# Reading a minibinder interface on a GatB/YqeY domain

The target is a GatB/YqeY domain-containing protein from the PVC group of bacteria, and the sequence shown may be one domain of it.

Target sequence: MTLIEKINEDIKQAMKDRDQLRLDTLRMLKSKILTVDARGNLPDSEVIKLFKTYLGSLKEAMELSDSANRREAVERLKSEIEIVQEFLPKTPSPEETRKIVEQAIIDSEAKTKKDLGFVMKSIMKINNTVDGKLAKEIAEQLLSE

The site is a helical surface where greasy methionine and leucine side chains lie among lysines and arginines. A 63-residue minibinder meets it with its first two helices and the loop between them.

Starting binder: SNPLEEIKEELKKLYKQYLKLLANGYSKKTAKRIIKVLAKEVEELFDEEDAKLLEKYFNKMMS

A model of the two together, with the target as the first chain:
């Protein structure tokens, strides 16, 4: 099942369920696709790019709403973020991330924190879905001064 | 359960989505094109007679 097929099926289901927040979110995702291709057809790799960009926008809006103490907006944005993430590749767990970082340190022959850039480059070669902030924190913990 | 009321309710949802697209920076032309595609998906939930009625009211709503 392609991501296009999944989003179209999920929109139909959300209409039947009368789940308005989910429907609004999915329709906005489909709107992003339709802006790029009027027939609503894109390969999964292009859909993932569009959805990652939109996800970033939602996270930024949530941070601004949180800073403004708009609690209802923050909760709505959290729900929208979760819905968008259903269409994206899963990020490795903290334990999986640690294993990837350990292998990247080996592959890059890194010894100290000044080698961090080489480690991060190697991490992205192993698995480009890794949470970069978490991976950096783990690498800094594992590398000596 | 009243088909006409269901059609009107779905049209209200489509119009709210149209306004949401405008609020998100879409041009009127682009937003109308997108909403027309979404309306075709809504028509699939209805039989042929009701879908034609929905399309008629949709065109009036978006004119």
């Amino acid at each position: 099942m392609t991501l296009i097929e999944k989003i179209n099926e999920d929109i139909k289901q959300a209409m039947k369920d009368r789940d308005q927040l989910r429907l609004d979110t999915l329709r906005m995702l489909k709107s992003k696709i339709l802006t790029v291709d009027a027939r609503g057809n894109l390969p999964d790799s292009e859909v993932i790019k569009l959805f990652k960009t939109y996800l970033g926008s939602l996270k930024e809006a949530m941070e601004l709403s949180d800073s403004a103490n708009r609690r209802e907006a923050v909760e709505r944005l959290k729900s929208e973020i979760e819905i968008v993430q259903e269409f994206l590749p899963k990020t490795p767990s903290p334990e999986e991330t640690r294993k990837i970082v350990e292998q990247a340190i080996i592959d890059s022959e890194a010894k100290t924190k000044k080698d961090l850039g080489f480690v991060m480059k190697s991490i992205m070669k192993i698995n480009n879905t890794v949470d970069g902030k978490l991976a950096k924190e783990i690498a800094e913990q594992l590398l000596s001064e | 359960s009243n088909p006409l009321e269901e059609i009107k309710e779905e049209l209200k949802k489509l119009y709210k989505q149209y306004l949401k697209l405008l609020a998100n920076g879409y041009s009127k032309k682009t937003a109308k094109r997108i909403i027309k595609v979404l309306a075709k998906e809504v028509e699939e939930l209805f039989d042929e007679e009701d879908a034609k009625l929905l399309e008629k009211y949709f065109n009036k709503m978006m004119s």

All structures and binding changes here come from computer prediction, with no laboratory measurement. Each design is compared with the parent sequence, the best so far, and every edit is to the binder.

## 1. Position 24

What follows from changing asparagine 24 to serine, in helix 1?

Prediction: The design ranks about level with the parent sequence, which stays. Either small polar side chain only grazes target Met28, so little seems to be at stake.

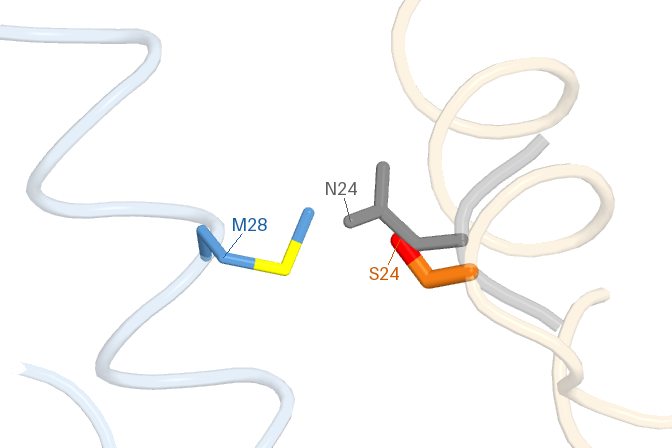
Asparagine 24 to serine beside target Met28, with the old side chain gray, the new one orange and target residues blue, as in all close-ups. Only one of the repeated predictions is pictured each time, with dashes for its possible hydrogen bonds; the description keeps to bonds found in a majority of the models.

## 2. Positions 13, 34 and 45

How does the binder fare with lysine 13 to serine, isoleucine 34 to leucine and leucine 45 to asparagine?

Prediction: It is predicted to bind more weakly. Ser13 replaces a like-charge encounter with target Arg18 by hydrogen bonds to target Gln20 and Arg27, and position 34 keeps its packing. Polar Asn45, however, largely loses leucine's hold on target Met15, and binder Glu44 loses its salt bridge to target Lys12. These losses may outweigh the gains.

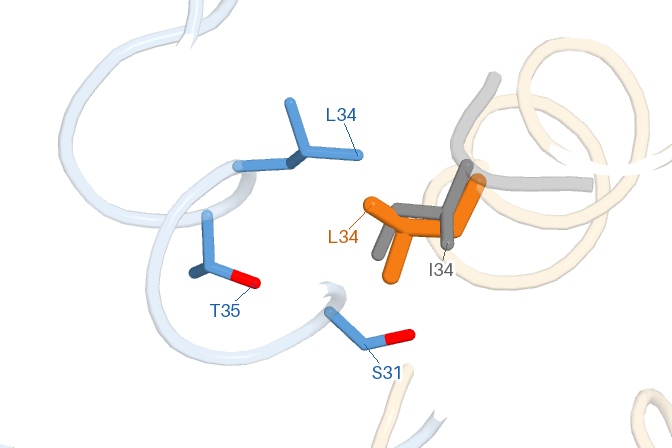
Isoleucine 34 to leucine, with target Ser31, Leu34 and Thr35.

## 3. Positions 13 and 17

What about lysine 13 to tyrosine with glutamine 17 to lysine?

Prediction: The design ranks far lower, and no reliable binding arrangement emerges. Gln17 rests against target Arg27 in the parent sequence, so a lysine there might be repelled, although Tyr13 could also be responsible.

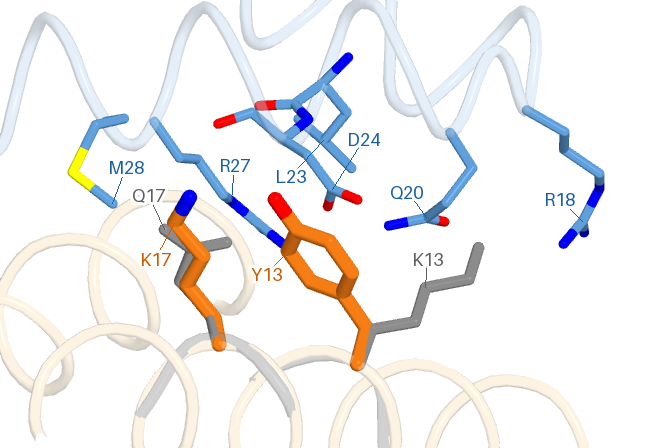
Lysine 13 to tyrosine and glutamine 17 to lysine, overlaid on the earlier pose, near target Arg18, Gln20, Asp24 and Arg27.

## 4. Positions 21 and 37

How does the interface respond to leucine 21 to valine and valine 37 to phenylalanine?

Prediction: The pair is predicted to diminish binding sharply, leaving the pose uncertain. Leu21 normally lies against target Met28, and Val37 against target Leu34. Shortening one side chain and enlarging the other could spoil either fit.

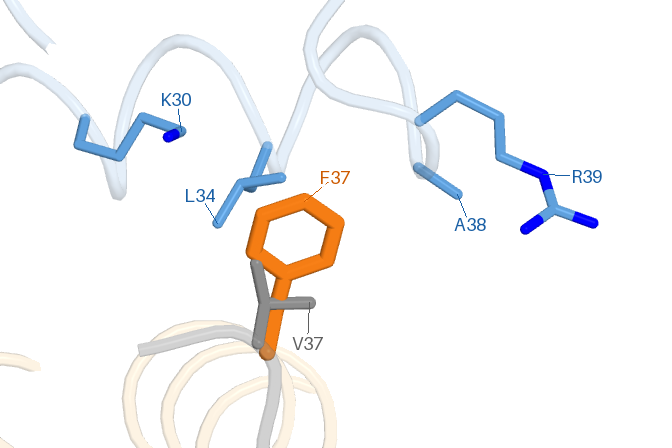
Valine 37 to phenylalanine, near target Lys30 and Leu34.

## 5. Position 30

What does threonine 30 to lysine do in helix 2?

Prediction: It underperforms in silico. Thr30 has no stable partner, and Lys30 merely brushes target Thr35. Binder Tyr26 and Val42 gain contacts while Lys20 leaves target Met28, so the contacts offer no clear explanation.

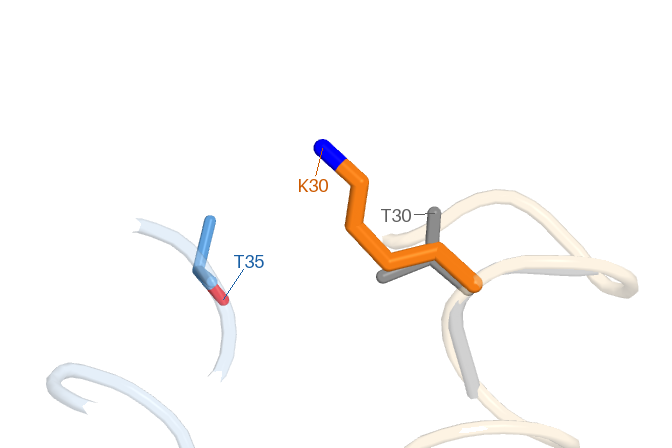
Threonine 30 to lysine, beside target Thr35.

## 6. Positions 14 and 26

What happens with leucine 14 to tyrosine and, in the loop, tyrosine 26 to tryptophan?

Prediction: This design is far inferior by the score and has no dependable pose. Leu14 only skims target Arg27, while Tyr26 lightly touches target Met28, Ser31, Lys32 and Thr35. Either larger replacement may be hard to accommodate.

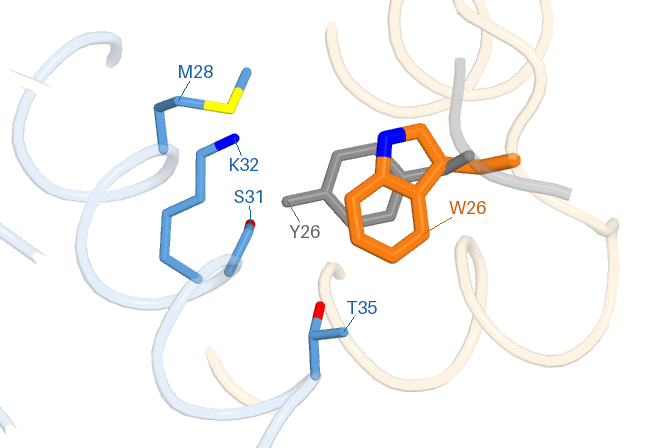
Tyrosine 26 to tryptophan, overlaid on the earlier pose, with target Met28, Ser31, Lys32 and Thr35.

## 7. Positions 10 and 17

Where do glutamate 10 to aspartate and glutamine 17 to glutamate take us?

Prediction: The design ranks far lower, and its placement is unresolved. Glu10 has no regular target contact to lose. Glu17 might be expected to attract target Arg27, but target Asp24 is also close and could repel it.

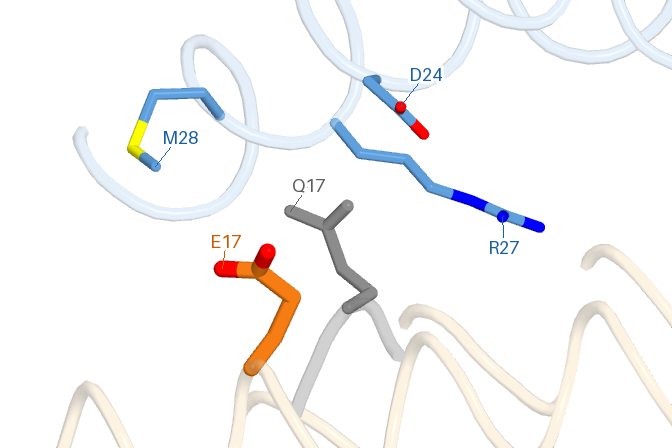
Glutamine 17 to glutamate, with target Asp24, Arg27 and Met28.

## 8. Positions 21 and 33

What comes of leucine 21 to phenylalanine with arginine 33 to leucine?

Prediction: The design is predicted to bind more tightly and becomes the parent sequence. Where Leu21 covers only target Met28, the ring also reaches Arg27 and Ser31, and binder Tyr26 settles against target Ser31 and Thr35. Leu33 gives up arginine's hydrogen bond to the backbone of target Leu34. The wider packing plausibly compensates, but this pair cannot apportion credit.

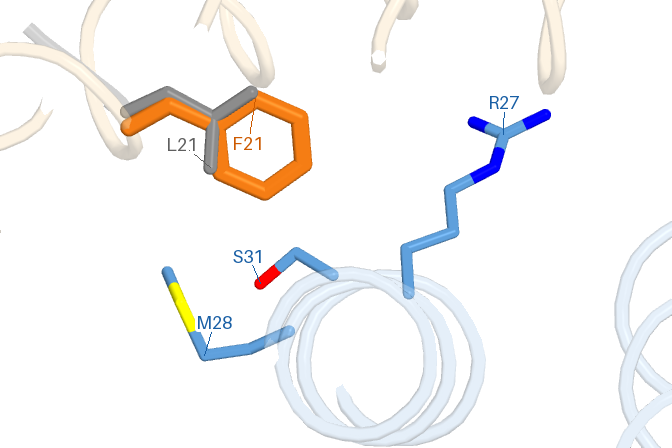
Leucine 21 to phenylalanine, with target Arg27, Met28 and Ser31.

## 9. Positions 21 and 42

Now what of phenylalanine 21 to isoleucine and valine 42 to alanine?

Prediction: Modelled binding is much weaker. Of the ring's target partners, Ile21 keeps only Ser31, and binder Tyr26 loses its hold on that serine. Position 42 stays marginal. New salt bridges from binder Glu6 and Glu10 apparently cannot replace the lost packing.

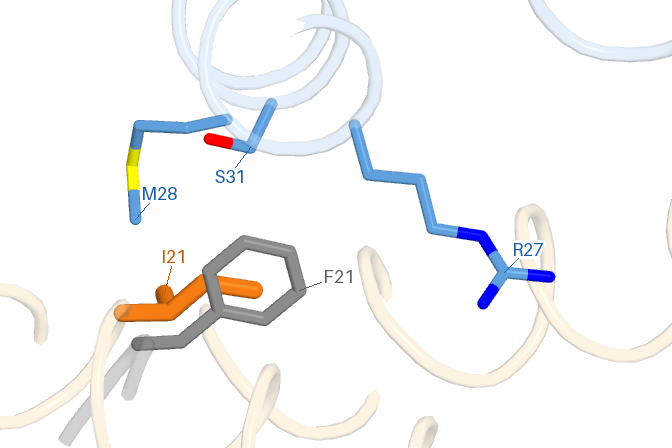
Phenylalanine 21 to isoleucine, with target Arg27, Met28 and Ser31.

## 10. Position 17

What does glutamine 17 to phenylalanine do alone?

Prediction: It ranks lower. The ring extends glutamine's contact with target Arg27 to Asp24 and Met28, but its neighbors lose contacts. Binder Phe21 leaves Arg27, Asn24 leaves Met28, and Lys20 trades its salt bridge with Asp24 for packing on Met28. The two rings may be competing for one patch.

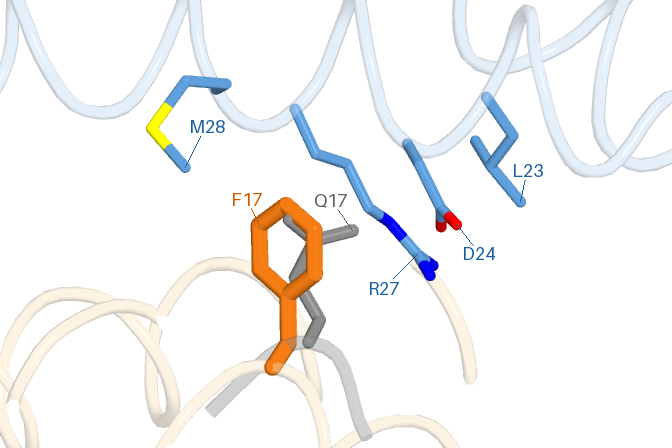
Glutamine 17 to phenylalanine, with target Leu23, Asp24, Arg27 and Met28.

## 11. Positions 17, 30 and 41

What if glutamine 17 to phenylalanine comes with threonine 30 to glutamate and glutamate 41 to aspartate?

Prediction: Predicted binding is essentially unchanged, and the parent sequence stays. Phe17 makes the same exchanges as before, and Glu30 finds no lasting partner. Asp41 keeps the salt bridge to target Lys30 and adds contact with target Ile11. These companions seem to offset the ring's cost, though their shares are unknown.

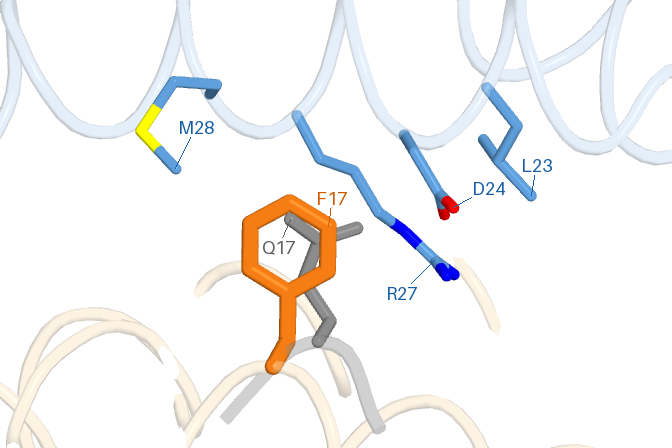
Glutamine 17 to phenylalanine in this combination, with target Leu23, Asp24, Arg27 and Met28.

## 12. Position 21

What happens on changing phenylalanine 21 to leucine, its starting identity?

Prediction: The design underperforms badly in silico, with no trustworthy pose. Because Leu33 remains, this isolates the ring's contribution. In this parent sequence, its reach across target Arg27, Met28 and Ser31 appears essential.

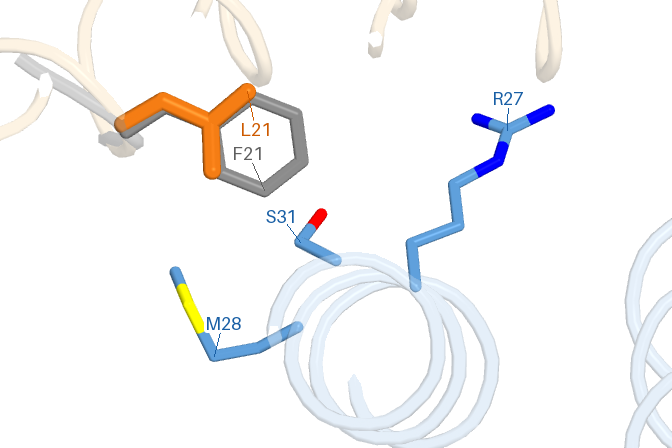
Phenylalanine 21 to leucine, with target Arg27, Met28 and Ser31.

## 13. Position 45

How does leucine 45 to arginine fare?

Prediction: This edit is predicted to diminish binding severely, and the binder finds no convincing placement. Leu45 sits against target Met15. A positive charge probably suits this greasy contact poorly, especially with target lysines nearby.

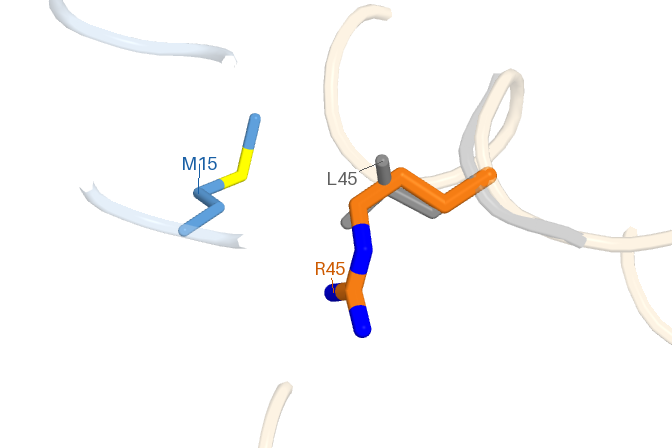
Leucine 45 to arginine, overlaid on the earlier pose, beside target Met15.

## 14. Positions 24 and 44

What is the effect of asparagine 24 to aspartate with glutamate 44 to alanine?

Prediction: The design ranks far lower. Asp24 stays against target Met28 and turns a hydrogen bond with target Lys32 into a salt bridge, while Ala44 loses the bridge to target Lys12. That loss may matter, but the exchange hardly explains so large a drop.

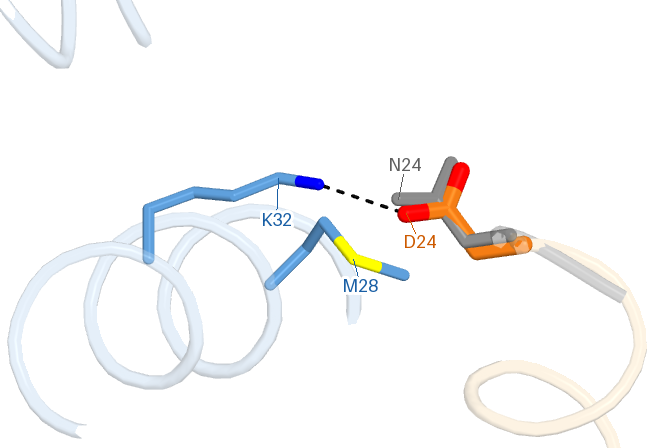
Asparagine 24 to aspartate, with target Met28 and Lys32.

## 15. Positions 17, 26 and 38

What results from combining glutamine 17 to phenylalanine, tyrosine 26 to phenylalanine and leucine 38 to phenylalanine?

Prediction: The design is superior by the score and becomes the parent sequence. Phe17 again spans target Asp24, Arg27 and Met28. Phe26 lacks tyrosine's hydroxyl and releases target Ser31 but keeps Thr35. Phe38 extends leucine's contact with target Arg27 to Lys30, and rings can lie well along the hydrocarbon stems of such residues. Since Phe17 alone ranks lower, its companions seem to make the difference.

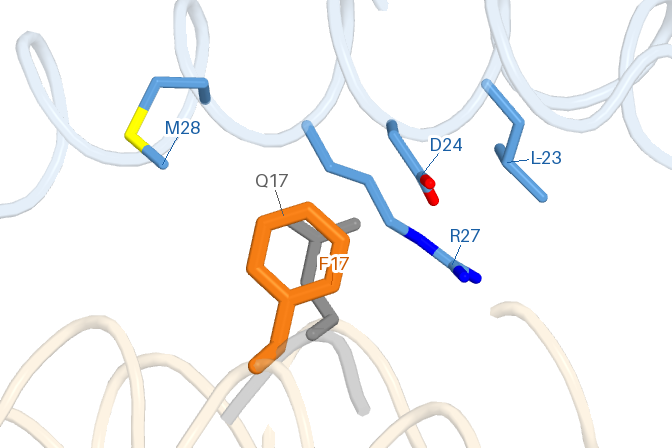
Glutamine 17 to phenylalanine in this design, with target Leu23, Asp24, Arg27 and Met28.

## 16. Position 21

What does phenylalanine 21 to leucine do in this setting?

Prediction: It is predicted to boost binding and is carried forward. Leu21 keeps target Met28 and releases Ser31. Binder Phe26 shifts from target Thr35 onto Met28 and Ser31, and binder Asn24 returns to Met28. Unlike in design 12, Phe17 and Phe38 now cover target Arg27, so a smaller residue may simply leave its neighbors room.

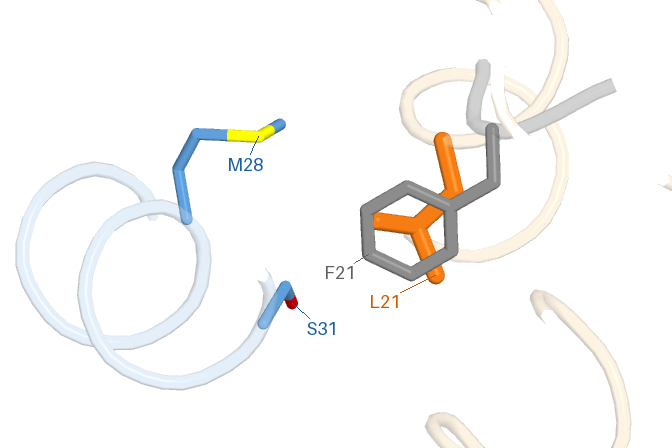
Phenylalanine 21 to leucine, with target Met28 and Ser31.

## What the predictions favor

Design 16 is the overall best, ranking far higher than the start, with a confidently predicted interface. It carries Phe17, Phe26, Leu33 and Phe38, with position 21 back at leucine.

Final binder: SNPLEEIKEELKKLYKFYLKLLANGFSKKTAKLIIKVFAKEVEELFDEEDAKLLEKYFNKMMS

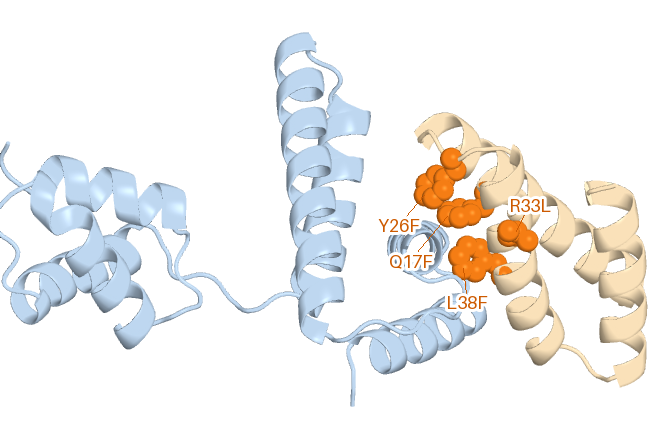
The final complex, with the target pale blue, the binder pale orange and side chains that differ from the start as orange spheres.

The predictions favor nonpolar coverage of target Arg27, Met28, Lys30 and Ser31, supplied by rings at binder positions 17, 26 and 38 working as a set. Position 21 prefers leucine among those rings, but phenylalanine in their absence once Leu33 is present. Binder Lys20 and Asn24 complete the packing around target Met28.

Along helix 2, the favored design keeps aliphatic Ile34 and Val37 against target Leu34, an acid at 41 paired with target Lys30, and Leu45 against target Met15 and Lys16.

The clearest edit to avoid is arginine at binder position 45. Charge at 17, valine or isoleucine at 21, and removal of Glu44 also accompany large predicted losses, though only in combination with other edits.